# Side-chain swaps in a minibinder against a hemerythrin-like protein

The starting design was a 66-residue minibinder that laid two helices against a helical face of its target, a hemerythrin-like domain-containing protein from Nitrosomonadales.

Target: MRKLSAIEHRLIEDEHARLDQLLQDLREACCNFGSVKDCQGCGREKIASCQGRLNSFAYDFLDFVIQHFRNEEKIMAGASRTQDSNEYFRLHQKEHARLLKEMESLMQELLAMSKQGHTAVAIREFHYRVAELFGEHTRTFDDPFISRPHSGKE

Starting design: DIERHRRRNRRQIRRVRRAIRRTERRIAAGEDSGRIRRTLAVQRQELAMYEFVRRALEREYREARQ

The binder's first helix met the target's acidic D60 and D63. Its second ran across the target's hydrophobic L62, I66 and L100, with polar contacts at either end. All structures and binding effects were computed, not measured, and may be mistaken.

At each step, a script made swaps in the current lead, the best binder so far. Only swaps from an improved variant were carried forward.

## 1. Positions 52 and 63

The swaps were F to Y at position 52, which touched target E104, M107 and Q108, and E to L at position 63, salt-bridged to target K115. This variant may well bind far less tightly than the starting design. Y52 lost target E104 and L63 found no stable partner, so either loss could have mattered.

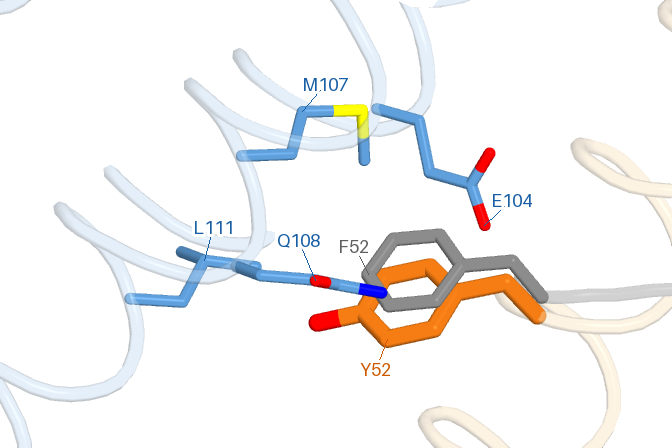
F to Y at position 52 (old side chain gray, new orange), with target E104, M107 and Q108 (blue). Each close-up shows one of several predicted models, with close polar atoms joined by dashes; some don't hold up in repeat predictions, and the text doesn't count them.

## 2. Positions 35 and 45

R to Y at position 35 replaced a hydrogen-bond partner of target A77 and N86, and Q to Y at position 45 one of target E104. Against the current lead, predicted binding was far weaker. Y35 reached target Q83, D84, F89 and Q93, and Y45 lay on target A97, L100 and K101, apparently without making up for the lost bonds.

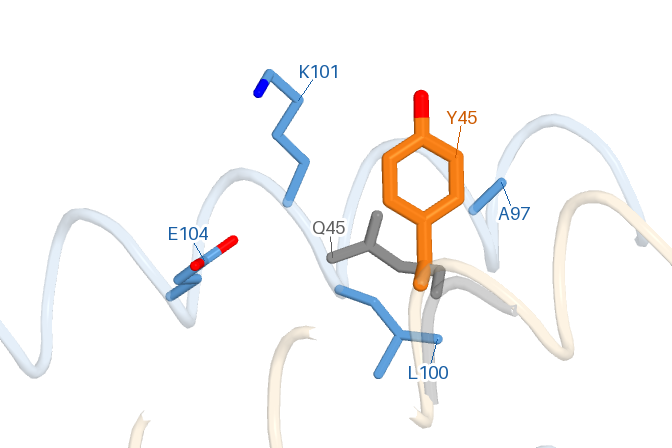
Q to Y at position 45, with target A97, L100, K101 and E104.

## 3. Positions 5 and 59

H to S at position 5 removed a ring resting on target S56 and Y59, and R to L at position 59 removed a positive charge near target K115. With both in place, modelled binding was much worse. No reliable binding mode emerged; serine may have been too small to cover the patch.

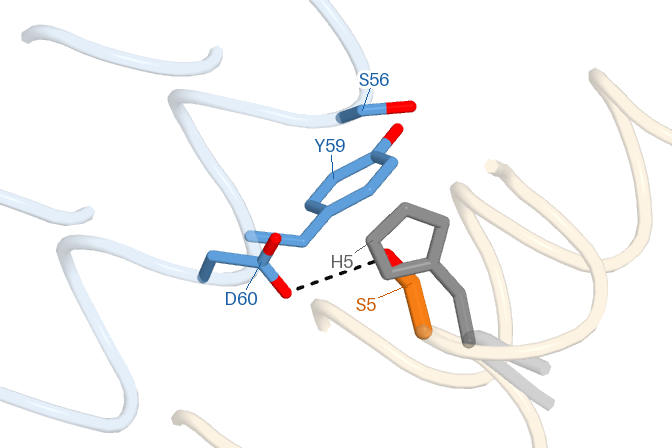
H to S at position 5, with target S56, Y59 and D60.

## 4. Positions 46 and 52

This step paired E to A at position 46, salt-bridged to target R70, with F to L at position 52, beside target M107. The model expected binding to fall sharply. Placement became uncertain, perhaps because a charge pair and a broad ring vanished together.

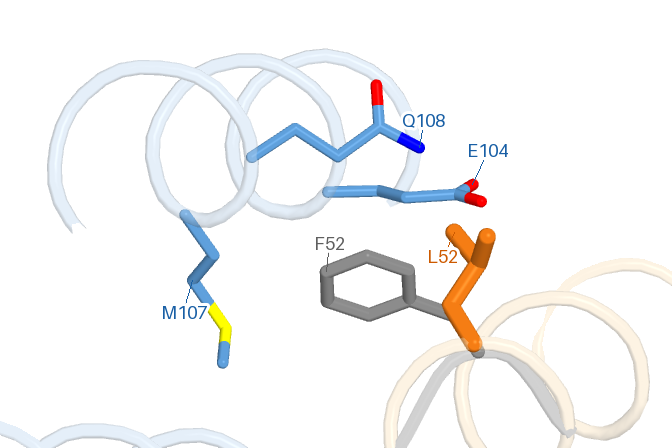
F to L at position 52, overlaid on the earlier pose, with target E104, M107 and Q108.

## 5. Positions 8 and 35

Next came R to Q at position 8, salt-bridged to target D60, and R to K at position 35, hydrogen-bonded to target A77 and N86. The variant was predicted to bind less tightly than the current lead. Q8 hydrogen-bonded to target D63 and K35 kept only target F89, probably a poor return for the arginines' polar contacts.

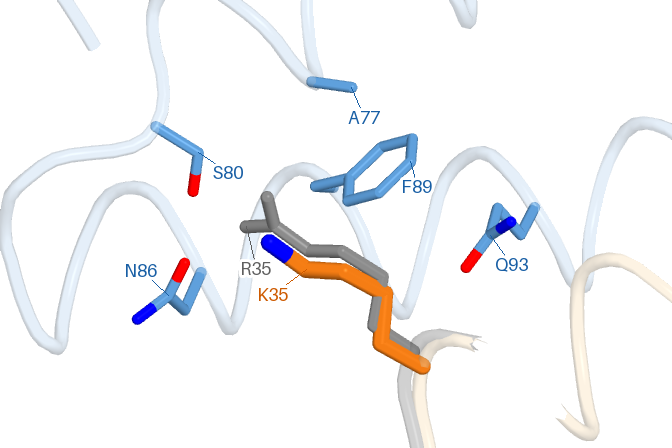
R to K at position 35, with target A77, N86 and F89.

## 6. Positions 5 and 45

H to F at position 5 and Q to Y at position 45 replaced residues hydrogen-bonded to target S56 and E104, respectively. Relative to the current lead, computed binding was much weaker. The complex was too uncertain for contacts to explain why.

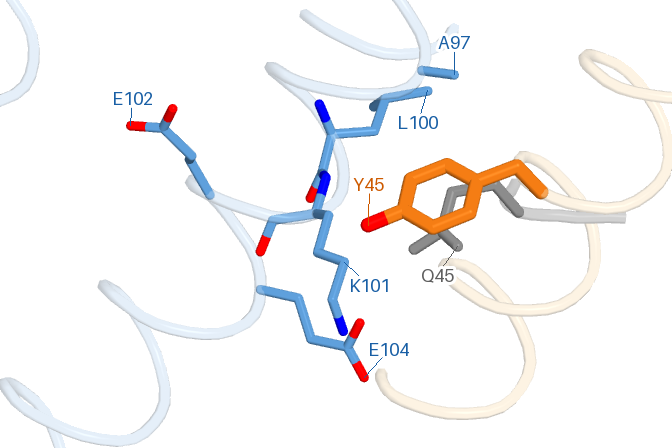
Q to Y at position 45, with target L100, K101 and E104.

## 7. Positions 12 and 50

Q to E at position 12 and Y to F at position 50 both altered hydrogen-bond partners of target D63. With these swaps, the binder was expected to bind far worse. It lacked a dependable placement, plausibly because neither new side chain normally donates a hydrogen bond, and glutamate would repel the aspartate.

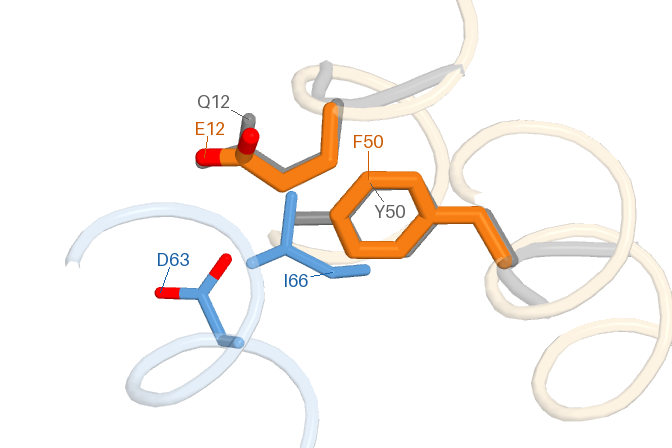
Y to F at position 50 and Q to E at position 12, overlaid on the earlier pose, with target D63 and I66.

## 8. Positions 35 and 50

The swaps were R to Q at position 35, which met target A77, N86 and F89, and Y to L at position 50, which met target D63 and I66. Predicted binding dropped steeply. The arrangement was unresolved; the shorter side chains may have fallen short of their partners.

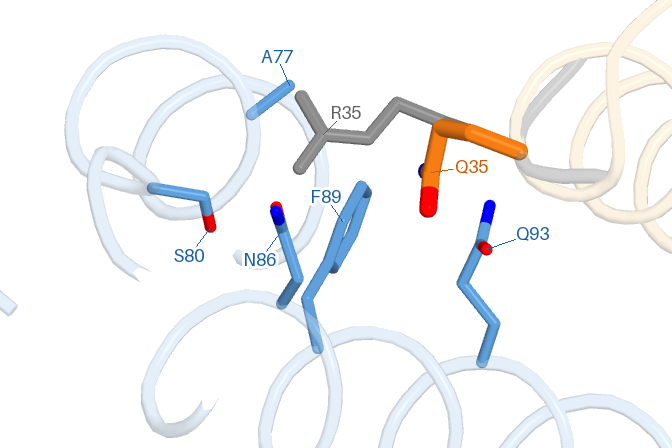
R to Q at position 35, overlaid on the earlier pose, with target A77, N86 and F89.

## 9. Positions 38 and 50

R to H at position 38, against target R90 and Q93, accompanied Y to M at position 50, hydrogen-bonded to target D63. As modelled, the variant may well bind far less tightly than the current lead. It could not be placed reliably, possibly for want of arginine's reach or tyrosine's hydroxyl.

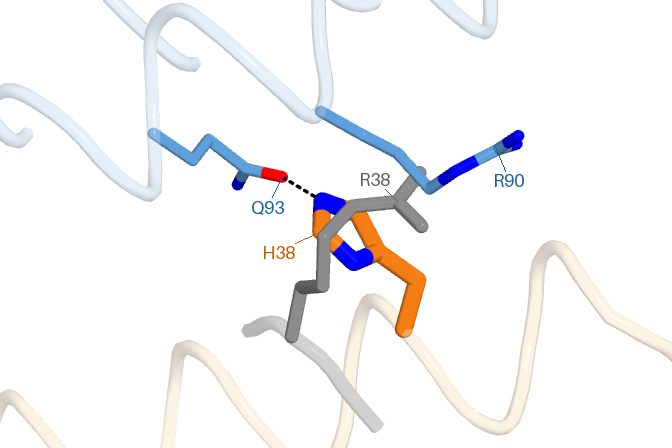
R to H at position 38, with target R90 and Q93.

## 10. Positions 5 and 45

This step combined H to Y at position 5, which touched target S56 and Y59, with Q to L at position 45, which touched target L100, K101 and E104. Against the current lead, predicted binding was tighter, and both swaps were carried forward.

Y5 stayed on target S56 and Y59 and hydrogen-bonded to D60, while L45 covered target A97, L100 and K101. A hydroxyl likely suited the acid, and leucine the largely nonpolar patch, though neither swap was tested alone.

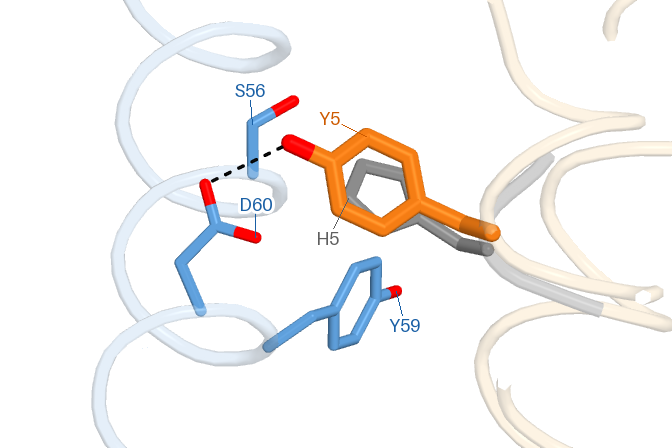
H to Y at position 5, with target S56, Y59 and D60.

## 11. Positions 46 and 56

The new lead received E to I at position 46, salt-bridged to target R70, and A to M at position 56, against target Y59. With these in place, modelled binding was far worse. The binder sat differently, with I46 on target E102 and M103 and M56 on target M113 and H118. Lost charge pairing or crowding may have displaced it.

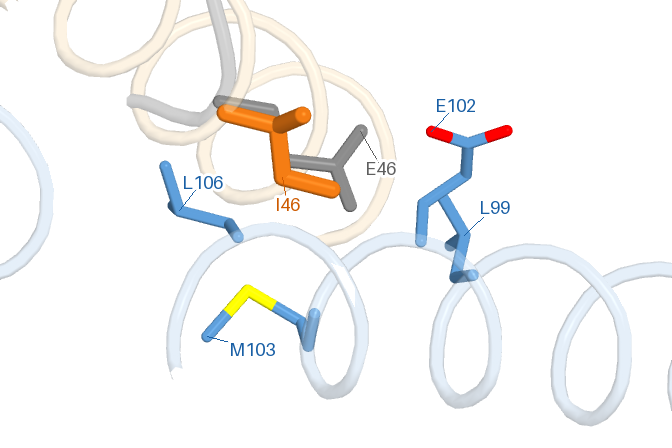
E to I at position 46, the old binder overlaid on the new pose, with target E102 and M103.

## 12. Positions 49 and 50

M to A at position 49 shortened a side chain touching target L62, L100, M103 and E104. Y to W at position 50 enlarged one touching target L62, D63 and I66. The model expected binding to rise, and this variant became the current lead.

The binder shifted, setting A49 against target I66 and L100, and W50 across target D63, I66 and Q67. Binder R8 gained a salt bridge to target D63, while binder Q12 lost its hydrogen bond there. The small residue may have let its broad neighbour settle onto the target helix.

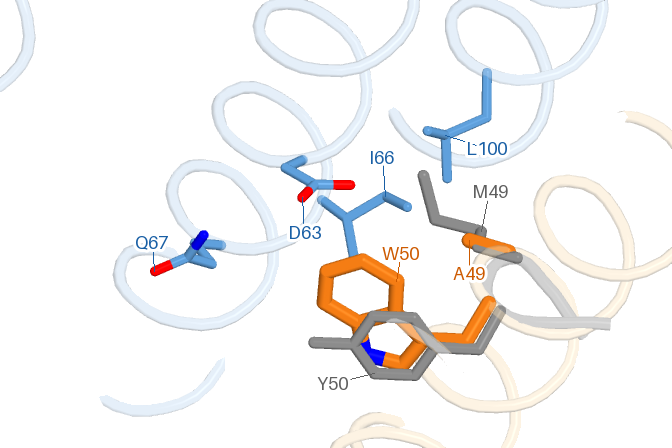
M to A at position 49 and Y to W at position 50, the old binder overlaid on the new pose, with target D63, I66, Q67 and L100.

## 13. Positions 42 and 50

Next were V to R at position 42, against target R70, E73 and F89, and W to V at position 50, against target D63, I66 and Q67. The variant was predicted to bind much less tightly than the current lead. No trustworthy complex emerged; arginine may have crowded its site while valine left a gap.

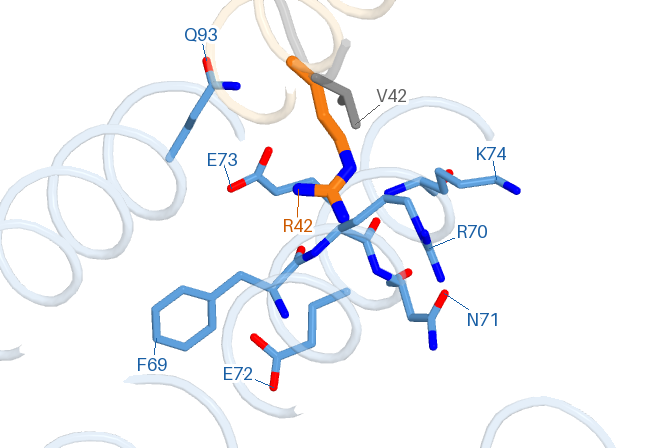
V to R at position 42, overlaid on the earlier pose, with target R70, E73 and K74.

## 14. Positions 50 and 57

W to F at position 50, over target I66, accompanied L to Y at position 57, beside target Y59. Compared with the current lead, computed binding was far weaker. Placement was doubtful, perhaps reflecting less coverage at one site and excess bulk at the other.

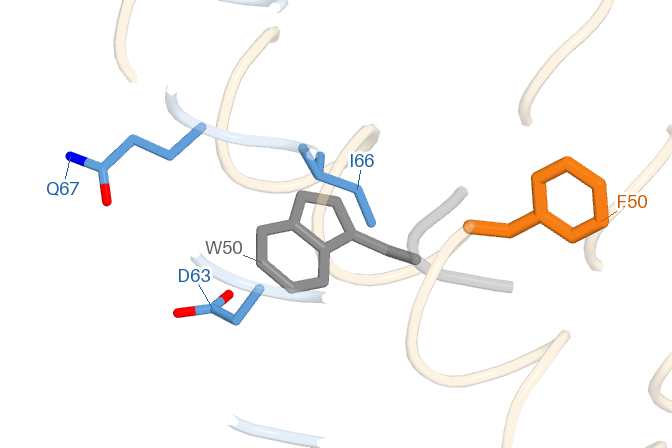
W to F at position 50, with target D63, I66 and Q67.

## 15. Positions 52 and 59

The swaps were F to W at position 52, among target L62, E104 and Q108, and R to N at position 59, which grazed target Q108. So modified, the binder was expected to bind much worse. Its position was unclear; tryptophan may have overfilled the site.

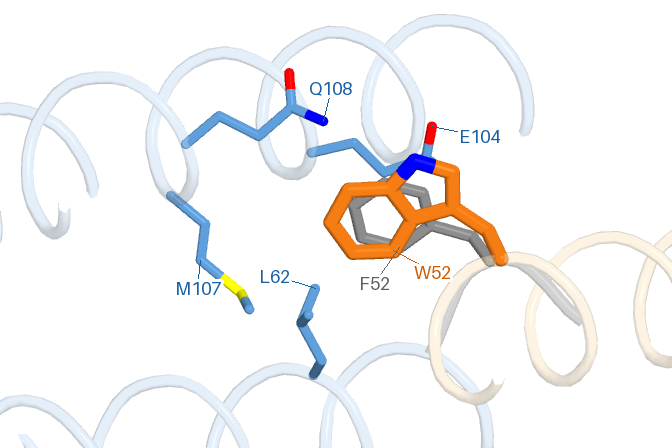
F to W at position 52, with target L62, E104 and Q108.

## 16. Positions 38 and 52

R to W at position 38, now hydrogen-bonded to target A77 and N86, came with F to L at position 52, against target L62. Predicted binding fell heavily. No clear binding mode remained, possibly because both polar anchoring and ring packing suffered.

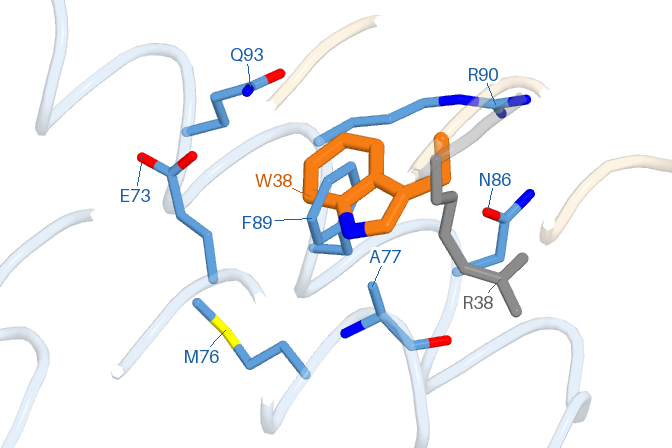
R to W at position 38, overlaid on the earlier pose, with target A77, N86 and F89.

## 17. Positions 46 and 57

This step made E to N at position 46, paired with target R70, and L to W at position 57, against target Y59. By prediction, the variant may well bind far less tightly than the current lead. Its contacts were uncertain, but asparagine's inability to form a salt bridge may have contributed.

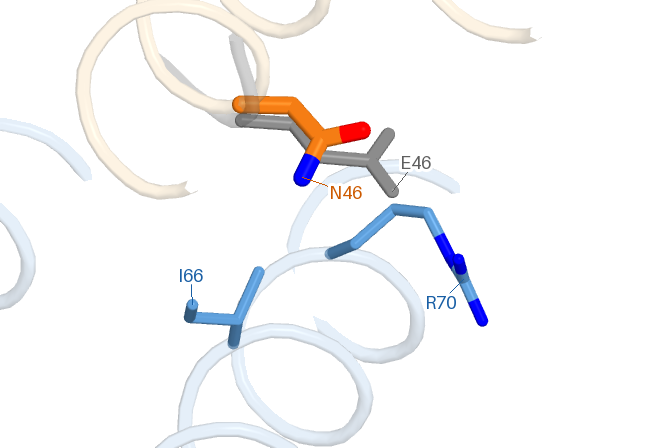
E to N at position 46, overlaid on the earlier pose, with target I66 and R70.

## 18. Positions 8 and 59

R to A at position 8, salt-bridged to target D60 and D63, accompanied R to K at position 59, just brushing target Q108. Against the current lead, modelled binding was much weaker. The complex was poorly defined, plausibly because alanine could not pair with the acids.

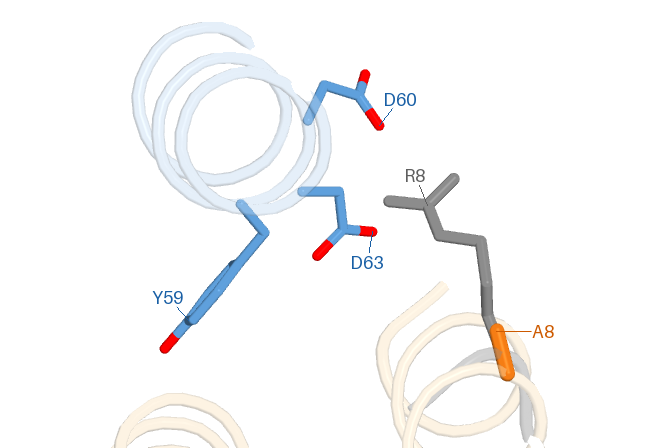
R to A at position 8, with target Y59, D60 and D63.

## 19. Positions 15 and 49

R to E at position 15 reversed a positive charge near target R70, and A to V at position 49 enlarged a residue touching target I66 and L100. With both in place, predicted binding was about the same, and the current lead stayed. The binder shifted, V49 met target L62 and I66, and E15 had no lasting partner. Gains and losses may have cancelled: binder R35, for example, replaced binder R38 in bonding to target N86.

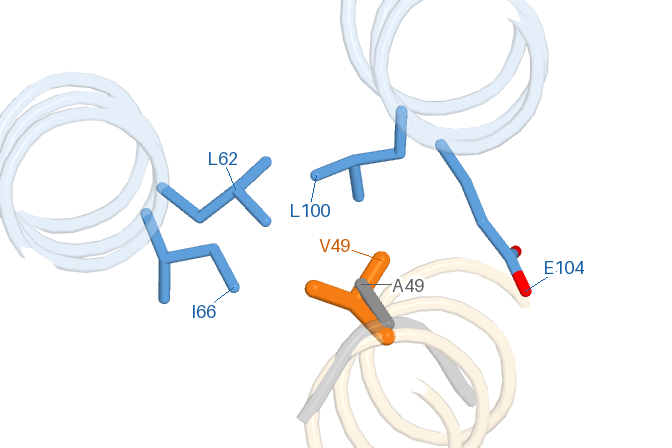
A to V at position 49, the old binder overlaid on the new pose, with target L62, I66 and L100.

## What the predictions favored

The best design came from step 12 and carried the new residues Y5, L45, A49 and W50. It had a confidently modelled interface and was predicted to bind far better than the start.

Final design: DIERYRRRNRRQIRRVRRAIRRTERRIAAGEDSGRIRRTLAVQRLELAAWEFVRRALEREYREARQ

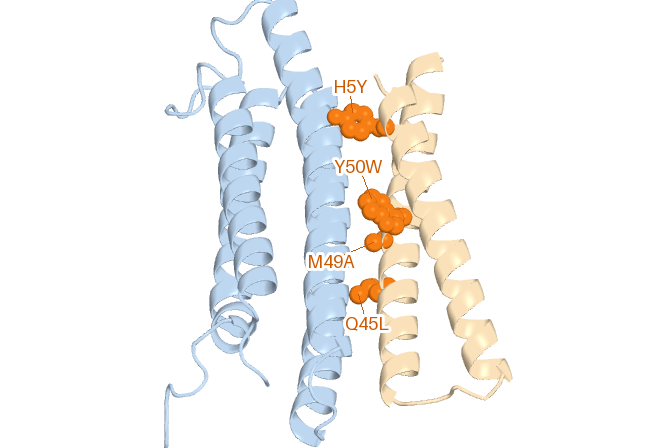
The final complex, with the target pale blue, the binder pale orange and the changed side chains as orange spheres.

Because swaps came in pairs, preferences at single positions remained inferences. The predictions favored complementary charges: binder R8 at target D60 and D63, binder E46 at target R70, and binder E60 and E63 at target K115. Binder R38 supplied hydrogen bonds to target N86 and the backbone of A77.

For packing, they favored tyrosine at binder position 5, leucine at 45 and 57, phenylalanine at 52, and tryptophan at 50 beside a small nonpolar residue at 49. They argued against removing the charge at binder positions 8 or 46, replacing the residues at 38 or 52, putting aromatic rings at 45 or 57, or using purely nonpolar side chains at 50.